User: An isoleucine on one helix of the target, the Bacillota UPF0246 protein KIB46_00020, lies beneath a cluster of side chains from a 65-residue minibinder.

The target sequence is: MLMILSPAKTINTKINNIETPNKKWAFEEDTKELVSILKEFSLDELCSLMKISDKLGILNYDRYRNFYNEDTKEYTAILAFKGEAYRGIGAEDFSEEDFIHSNSVLRILSGLYGVIEPLDRIKEYRLEMGTKLRNNRGNDLYEFWGDKVTVKIMEAIDASPGDKVLVNLASKEYSSVLNMSMINEKYRIVDINFLEYKDGKHKMVSMYAKKARGMMARYIIQNKINTVEEVKDFDLDGYTYNEVLSKENELVFTR

The starting binder is: MSEKERLEELLEEALEEIKEEFKSSGSTSGIKLAIYFQEFLRNRGIPFDDAMRDLFKELKKEILR

Co-folded model of the target and the binder:
Amino acid sequence: MLMILSPAKTINTKINNIETPNKKWAFEEDTKELVSILKEFSLDELCSLMKISDKLGILNYDRYRNFYNEDTKEYTAILAFKGEAYRGIGAEDFSEEDFIHSNSVLRILSGLYGVIEPLDRIKEYRLEMGTKLRNNRGNDLYEFWGDKVTVKIMEAIDASPGDKVLVNLASKEYSSVLNMSMINEKYRIVDINFLEYKDGKHKMVSMYAKKARGMMARYIIQNKINTVEEVKDFDLDGYTYNEVLSKENELVFTR
Amino acid sequence: MSEKERLEELLEEALEEIKEEFKSSGSTSGIKLAIYFQEFLRNRGIPFDDAMRDLFKELKKEILR
């Protein structure tokens, strides 16, 4: 059973890296092509493309120009991403066994890398999957990646323990890189949704849902959850499985 | 062939492929070793399940002592 998760916009550079093999990224040449395109952007063009402030523009302008410098630092992905989902995972207190297991059951989607394993070393970047970056393969990153990320996810599902199922914890922006019809020909796809119950209504609150997706990933990793039925037992942070709102391939948790 | 014999044979194959490369790195990291083992399994189409997790524990004992 394989989970997919979105990355974070912010990267924490004050982490202790995990010692890992000197390993190439899954799509090293594709990442290189994107970096080559981004390096040609002026500061103003980059700010316009990414819809960011001048301060973030300067930061990312420097990031892409230094990306392949010999002294450019790398960071363990699952520890480096800084956002509500990654606060929910809480990987900084993972055991050795938790880190090892995460690498078999979790994949992180990325606009720049395509797909990242939790224990991959990544360089600092900012490139959201929905960015309208024109390139030699199309007009955006969805066209750039084509089916490449899809095929890699299908391979990861096959390599994962337990049920041959894709558990979707990613945002729509990121999961849209996948050809879900192609995956669903061979694998069950299960969406996980988190809602807040108040005054007789269930509604999604983005910040809480992001953290809950991270807590679900933590639950699956630490308890070695191998089946969709076991996912229904998730009860962290006051959430419980809501059978009435759920469907066969859409599990809804409420609090 | 028994499941025990199959697992012992797989352990010997894993040791043969991984031990020299891992030891040449000078590492004592169990996580680094596990990534080598996960790649070994992936190349054989073997999922990293509970049986393979137990096999990894034996591999780790043999290599890291």

How do they fit together?

Advisor: That isoleucine is I100, covered by the binder's I31, A34 and F48. Binder helix 2 also runs along the target's I18 to K23 loop, while helix 3 meets target E96, H101 and K224. All structures and binding outcomes here come from computation, not measurement.

User: How does the I35L and Q38W variant stack up against the starting design?

Advisor: It is predicted to bind far more weakly. In helix 2, L35 keeps the isoleucine's packing against target T20, P21 and L119. W38 rests on target S104 but loses the glutamine's hydrogen bonds to N103 and the I100 backbone. That loss is the likelier cause, though the substitutions aren't separated.

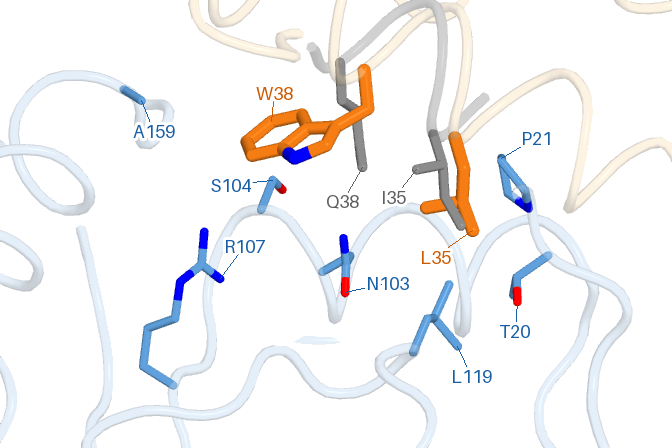
I35L and Q38W near target P21, N103, S104 and L119, with old side chains gray, new ones orange and target residues blue. Here and below, any dashes link polar atoms that lie close in one sampled model; the text follows the consensus of the predictions, so the two can differ.

User: Does the binder bind better with F48Y?

Advisor: No, predicted binding is about the same. This loop residue still lies against target I100 and S104 and keeps its backbone hydrogen bond to A159. The added hydroxyl finds no evident partner.

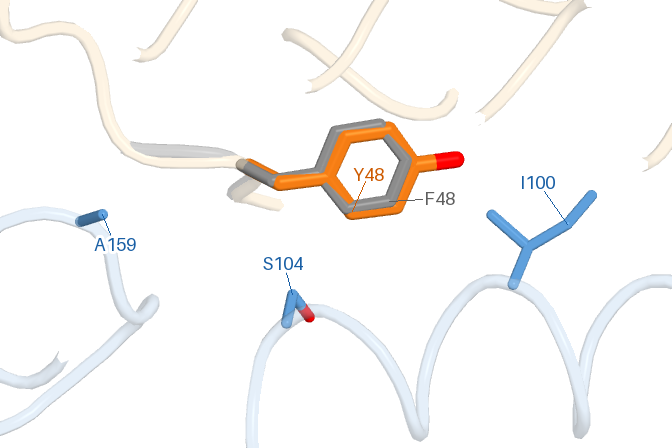
F48Y beside target I100, S104 and A159.

User: Does the K32F variant outperform the starting design?

Advisor: No, it underperforms in the prediction. The ring takes over the lysine's packing on target E19, T20 and P21, but cannot form its salt bridge with E19. That may be the cost here, even though binder K57 picks up a bridge to target E97.

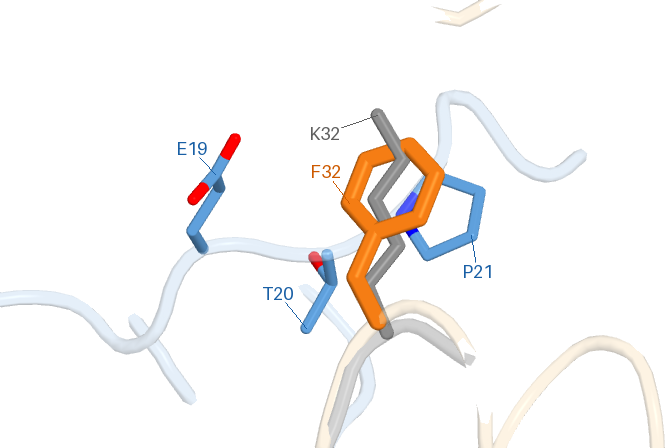
K32F against target E19, T20 and P21.

User: Is K32F together with P47V an upgrade?

Advisor: Yes, a predicted upgrade, and this pair becomes the working design. In the binder's loop, proline touches target A159, whereas valine reaches P161 too. Binder Q38 gains a hydrogen bond to target S104, while F48 loses its S104 contact and its backbone bond to A159. Since K32F alone does worse, the credit goes to P47V, plausibly through its wider nonpolar contact.

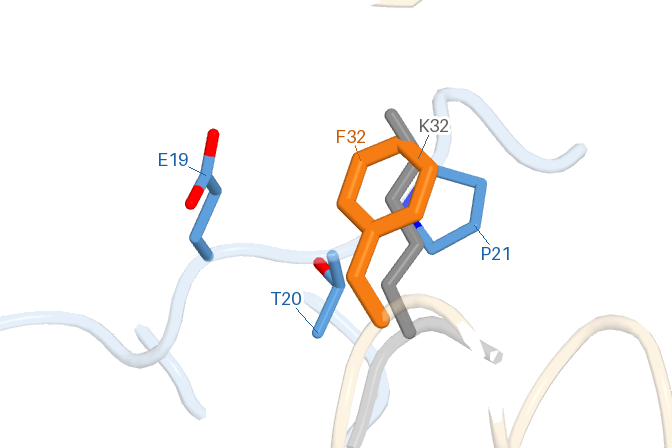
K32F alongside target E19, T20 and P21.

User: How does binding shift, if at all, with E12R and Q38I?

Advisor: Predicted binding drops sharply. Position 12, in helix 1, has no lasting target contact as either residue. I38 only grazes target I100 and S104, and its hydrocarbon side chain cannot replace the glutamine's hydrogen bonds, which makes it the main suspect.

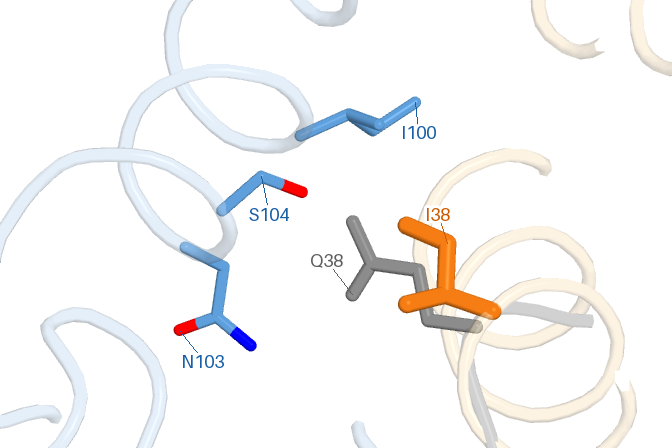
Q38I near target I100, N103 and S104.

User: How does F32Y with E39L compare with the working design?

Advisor: It falls far behind in modelled binding. Y32 covers the same target residues as F32. On helix 2, L39 leans on target K23, which the glutamate only brushes, and binder I35 trades target T20 for N103. Removing an acid near a lysine could hurt, but the contacts don't clearly explain so large a drop.

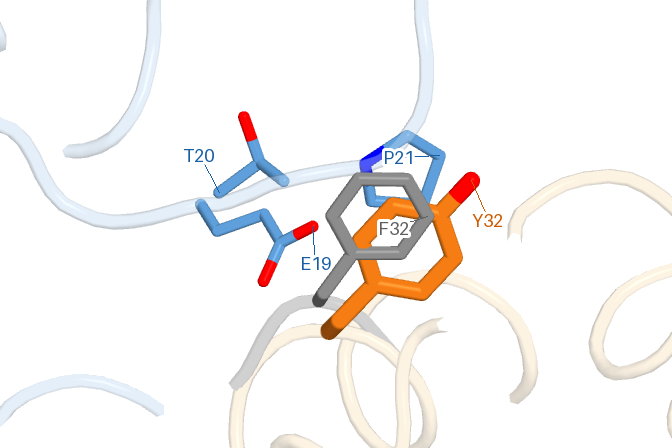
F32Y against target E19, T20 and P21.

User: Is binding better with E39N and F48M?

Advisor: No, it is predicted to be much worse. N39 stays at the fringe of target K23. M48 gives up the ring's contact with target I100 and just skims A159. Binder V47 also loses target P161, and binder R53 loses its bonds to E97 and H101. A flexible methionine may support this region less well than a ring, though N39 could contribute.

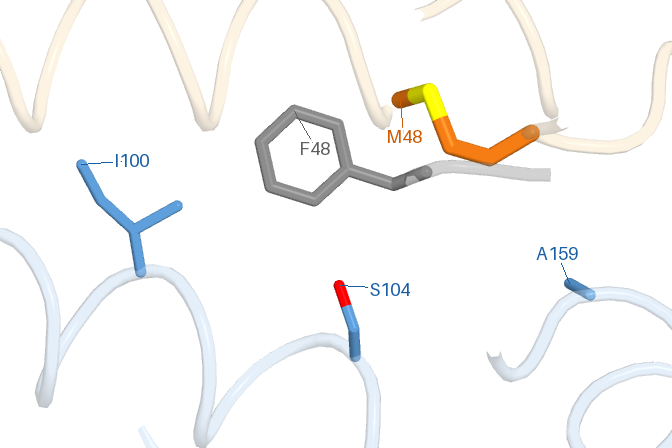
F48M near target I100, S104 and A159.

User: Does the Q38M and R53Q variant outperform the working design?

Advisor: No, it underperforms badly in the prediction, with no reliable placement on the target, so its contacts can't be read. The pair removes Q38's hydrogen bonding and, in helix 3, the arginine that bonds to target E97 and H101. Either loss might matter.

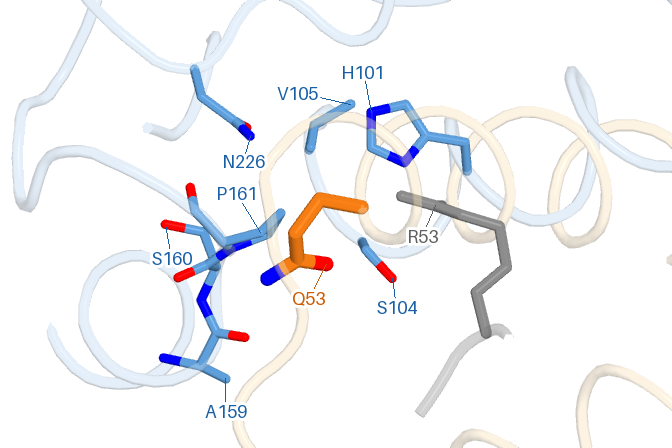
R53Q, with the variant overlaid on the working design's pose, near target H101, S104, A159 and P161.

User: Is G30P an upgrade?

Advisor: No, the prediction makes it a sideways move. Glycine, early in helix 2, hardly reaches target E96 and I100, while proline packs against E96. Proline often fits near the start of a helix, but the extra contact brings no clear gain.

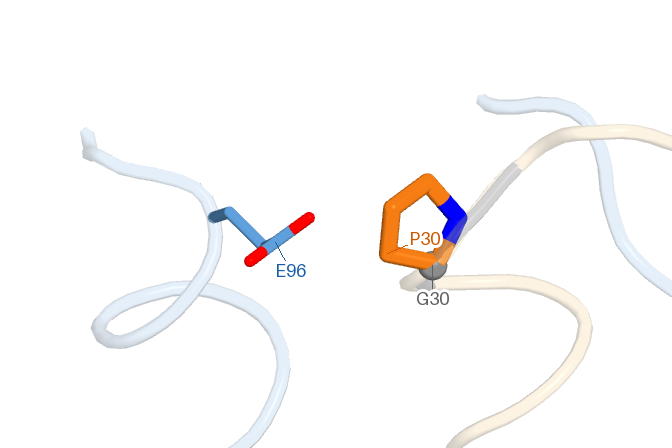
G30P beside target E96.

User: Does binding shift with E39D?

Advisor: Predicted binding doesn't really shift. The shorter acid forms a salt bridge with target K23, which glutamate only brushes. Such bridges often add little when water competes for both charges, which may apply here.

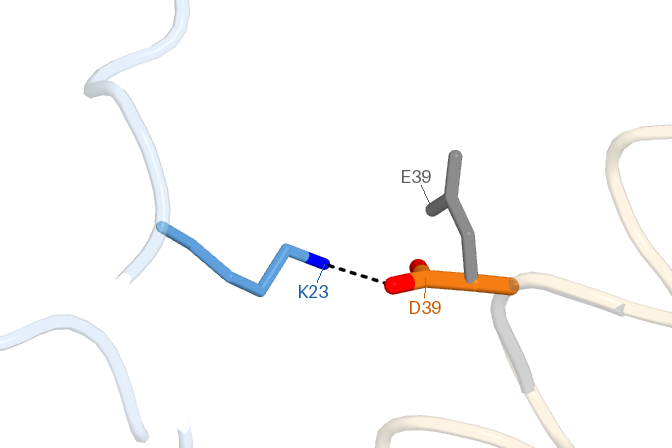
E39D beside target K23.

User: How does the G30S and R53E variant stack up?

Advisor: It is roughly level in predicted binding. S30 adds contact with target E96. R53 bridges to target E97 but sits near the like charge of K224; E53 reverses this, bridging to K224 while sitting near E97. With opposite target charges on either side, the swap seems to exchange one compromise for another.

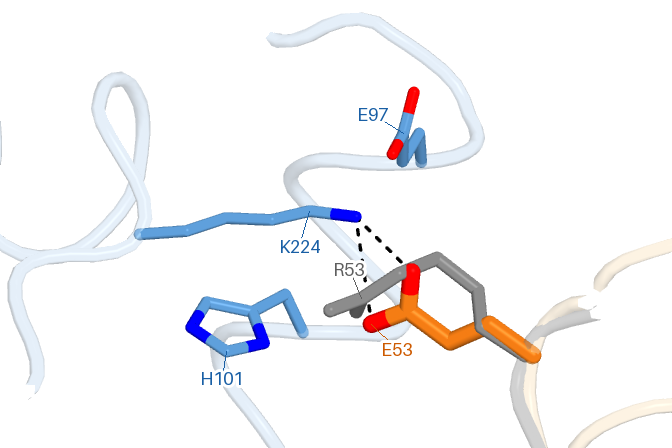
R53E among target E97, H101 and K224.

User: Does the binder do better with F48M and D49W?

Advisor: No, its predicted binding is far worse. In the binder's loop, W49 packs against target P161, which aspartate scarcely meets, but M48 leaves I100 and settles on no target residue. Binder V47 loses P161, and Q38 loses its bond to the I100 backbone. Both M48 variants fare poorly, suggesting the ring matters, although each carries another substitution.

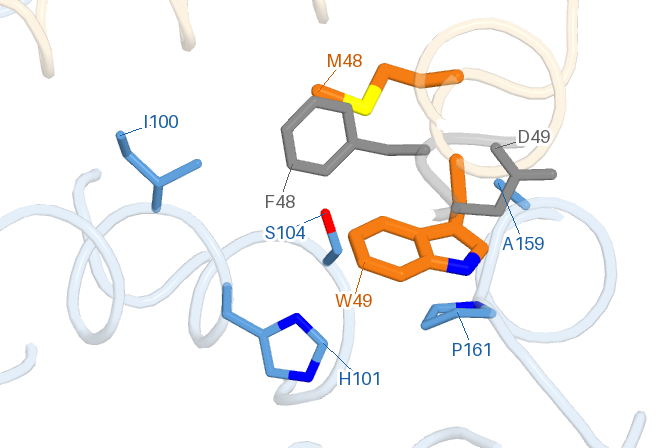
F48M and D49W near target I100, A159 and P161.

User: Does the F32S variant outperform the working design?

Advisor: No, they are predicted to perform alike. Serine gives up the ring's packing on target E19, T20 and P21, but hydrogen-bonds to the E19 backbone, as binder S29 now does too. Polar contacts can apparently stand in for the ring at this loop.

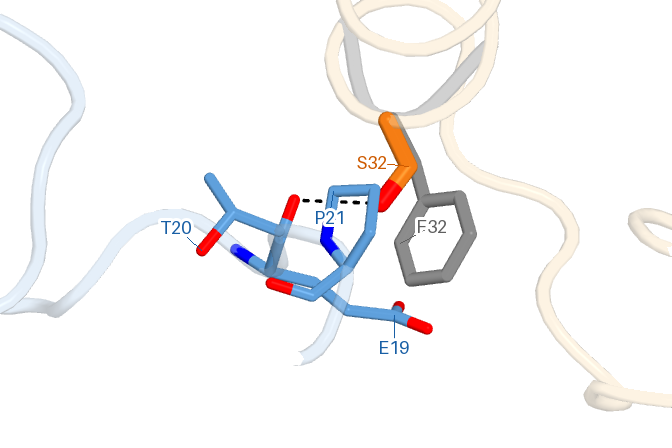
F32S beside target E19, T20 and P21.

User: Is G30N with R42L an upgrade?

Advisor: No, it is a large predicted downgrade. N30 gains packing and a hydrogen bond with target E96, while binder K60 loses its bridge to that residue. In helix 2, R42 bridges to target E117 despite the nearby positive K23 and R107; leucine loses that bridge and only grazes A159. Since other substitutions at 30 are tolerated, R42L is the likelier cause, though it isn't isolated.

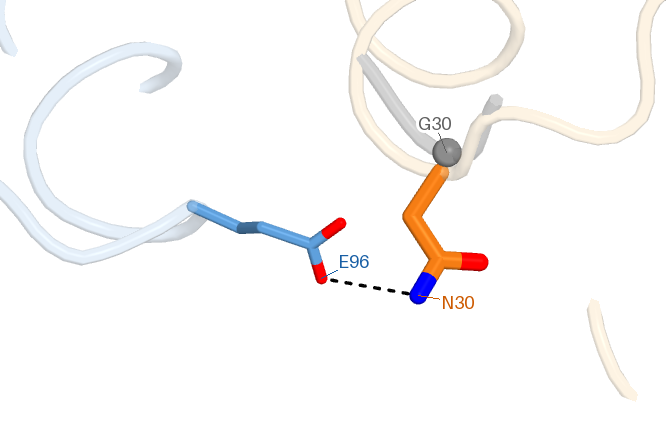
G30N beside target E96.

User: What happens to binding with R53W?

Advisor: It shifts upward in the prediction, and this variant becomes the working design. Tryptophan forfeits the arginine's salt bridge to target E97 and hydrogen bond to H101, but packs across E97, I100, H101 and K224. A broad, neutral ring probably suits this patch because it covers surface without repelling either charge. Binder E39 also gains a bridge to target K23, and binder R42 a hydrogen bond to the N103 backbone.

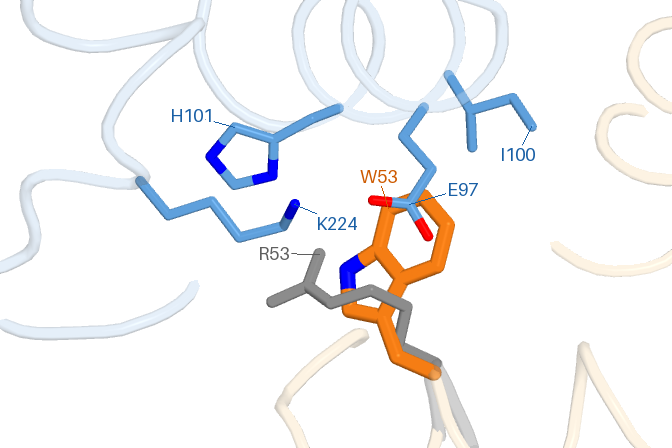
R53W against target E97, I100, H101 and K224.

User: Where does E12R with A34G stand against the working design?

Advisor: The two designs are about level in computed binding. R12 again makes no lasting target contact. In helix 2, G34 loses most of the alanine's contact with target I100, and binder I31 slips off I100 too, apparently at little cost. Seeing E12R tolerated here strengthens the case against Q38I in their earlier pairing.

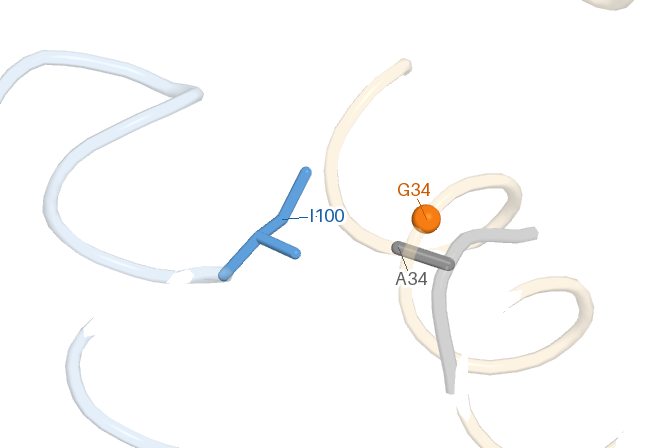
A34G beside target I100.

User: Is binding better with I35V and Q38I?

Advisor: No, it is predicted to be far worse, and the model finds no dependable binding pose. Valine shortens the side chain that rests on target P21 and L119, while I38 cannot make the glutamine's hydrogen bonds to N103 and the I100 backbone. Their shares can't be separated, but every variant replacing Q38 does very poorly.

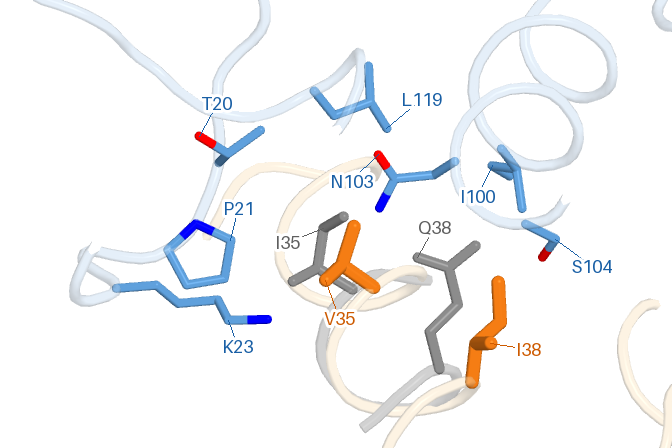
I35V and Q38I, with the variant overlaid on the working design's pose, near target P21, I100, N103 and L119.

User: Which design comes out best overall, and what does this target want?

Advisor: The best carries K32F, P47V and R53W. It is predicted to bind better than the start, with a confidently modelled interface.

Its sequence is: MSEKERLEELLEEALEEIKEEFKSSGSTSGIFLAIYFQEFLRNRGIVFDDAMWDLFKELKKEILR

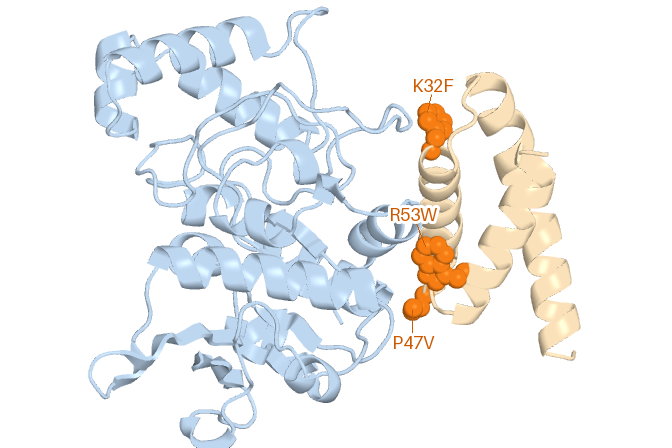
The whole final complex, with the target pale blue, the binder pale orange and side chains that differ from the start as orange spheres.

The predictions favor nonpolar cover around target I100, supplied by binder I31, A34, F48, W53 and F56, with I35 resting on target P21 and L119. The clearest gains come from a broad, neutral ring at binder position 53 and a valine at 47 that reaches target P161. At 48, phenylalanine and tyrosine both serve.

They also favor keeping polar partners: binder Q38 for target N103 and the I100 backbone, binder R42 for target E117, and an acid at binder 39 near target K23. Binder K57 and K60 bridge to target E97 and E96, though neither is varied. There is more latitude at binder positions 12, 30 and 34, and at 32 serine does about as well as phenylalanine.

The choices to avoid, judging from paired substitutions only, are hydrophobic replacements for Q38, leucine at 42, methionine at 48 and, less certainly, an uncharged residue at 39.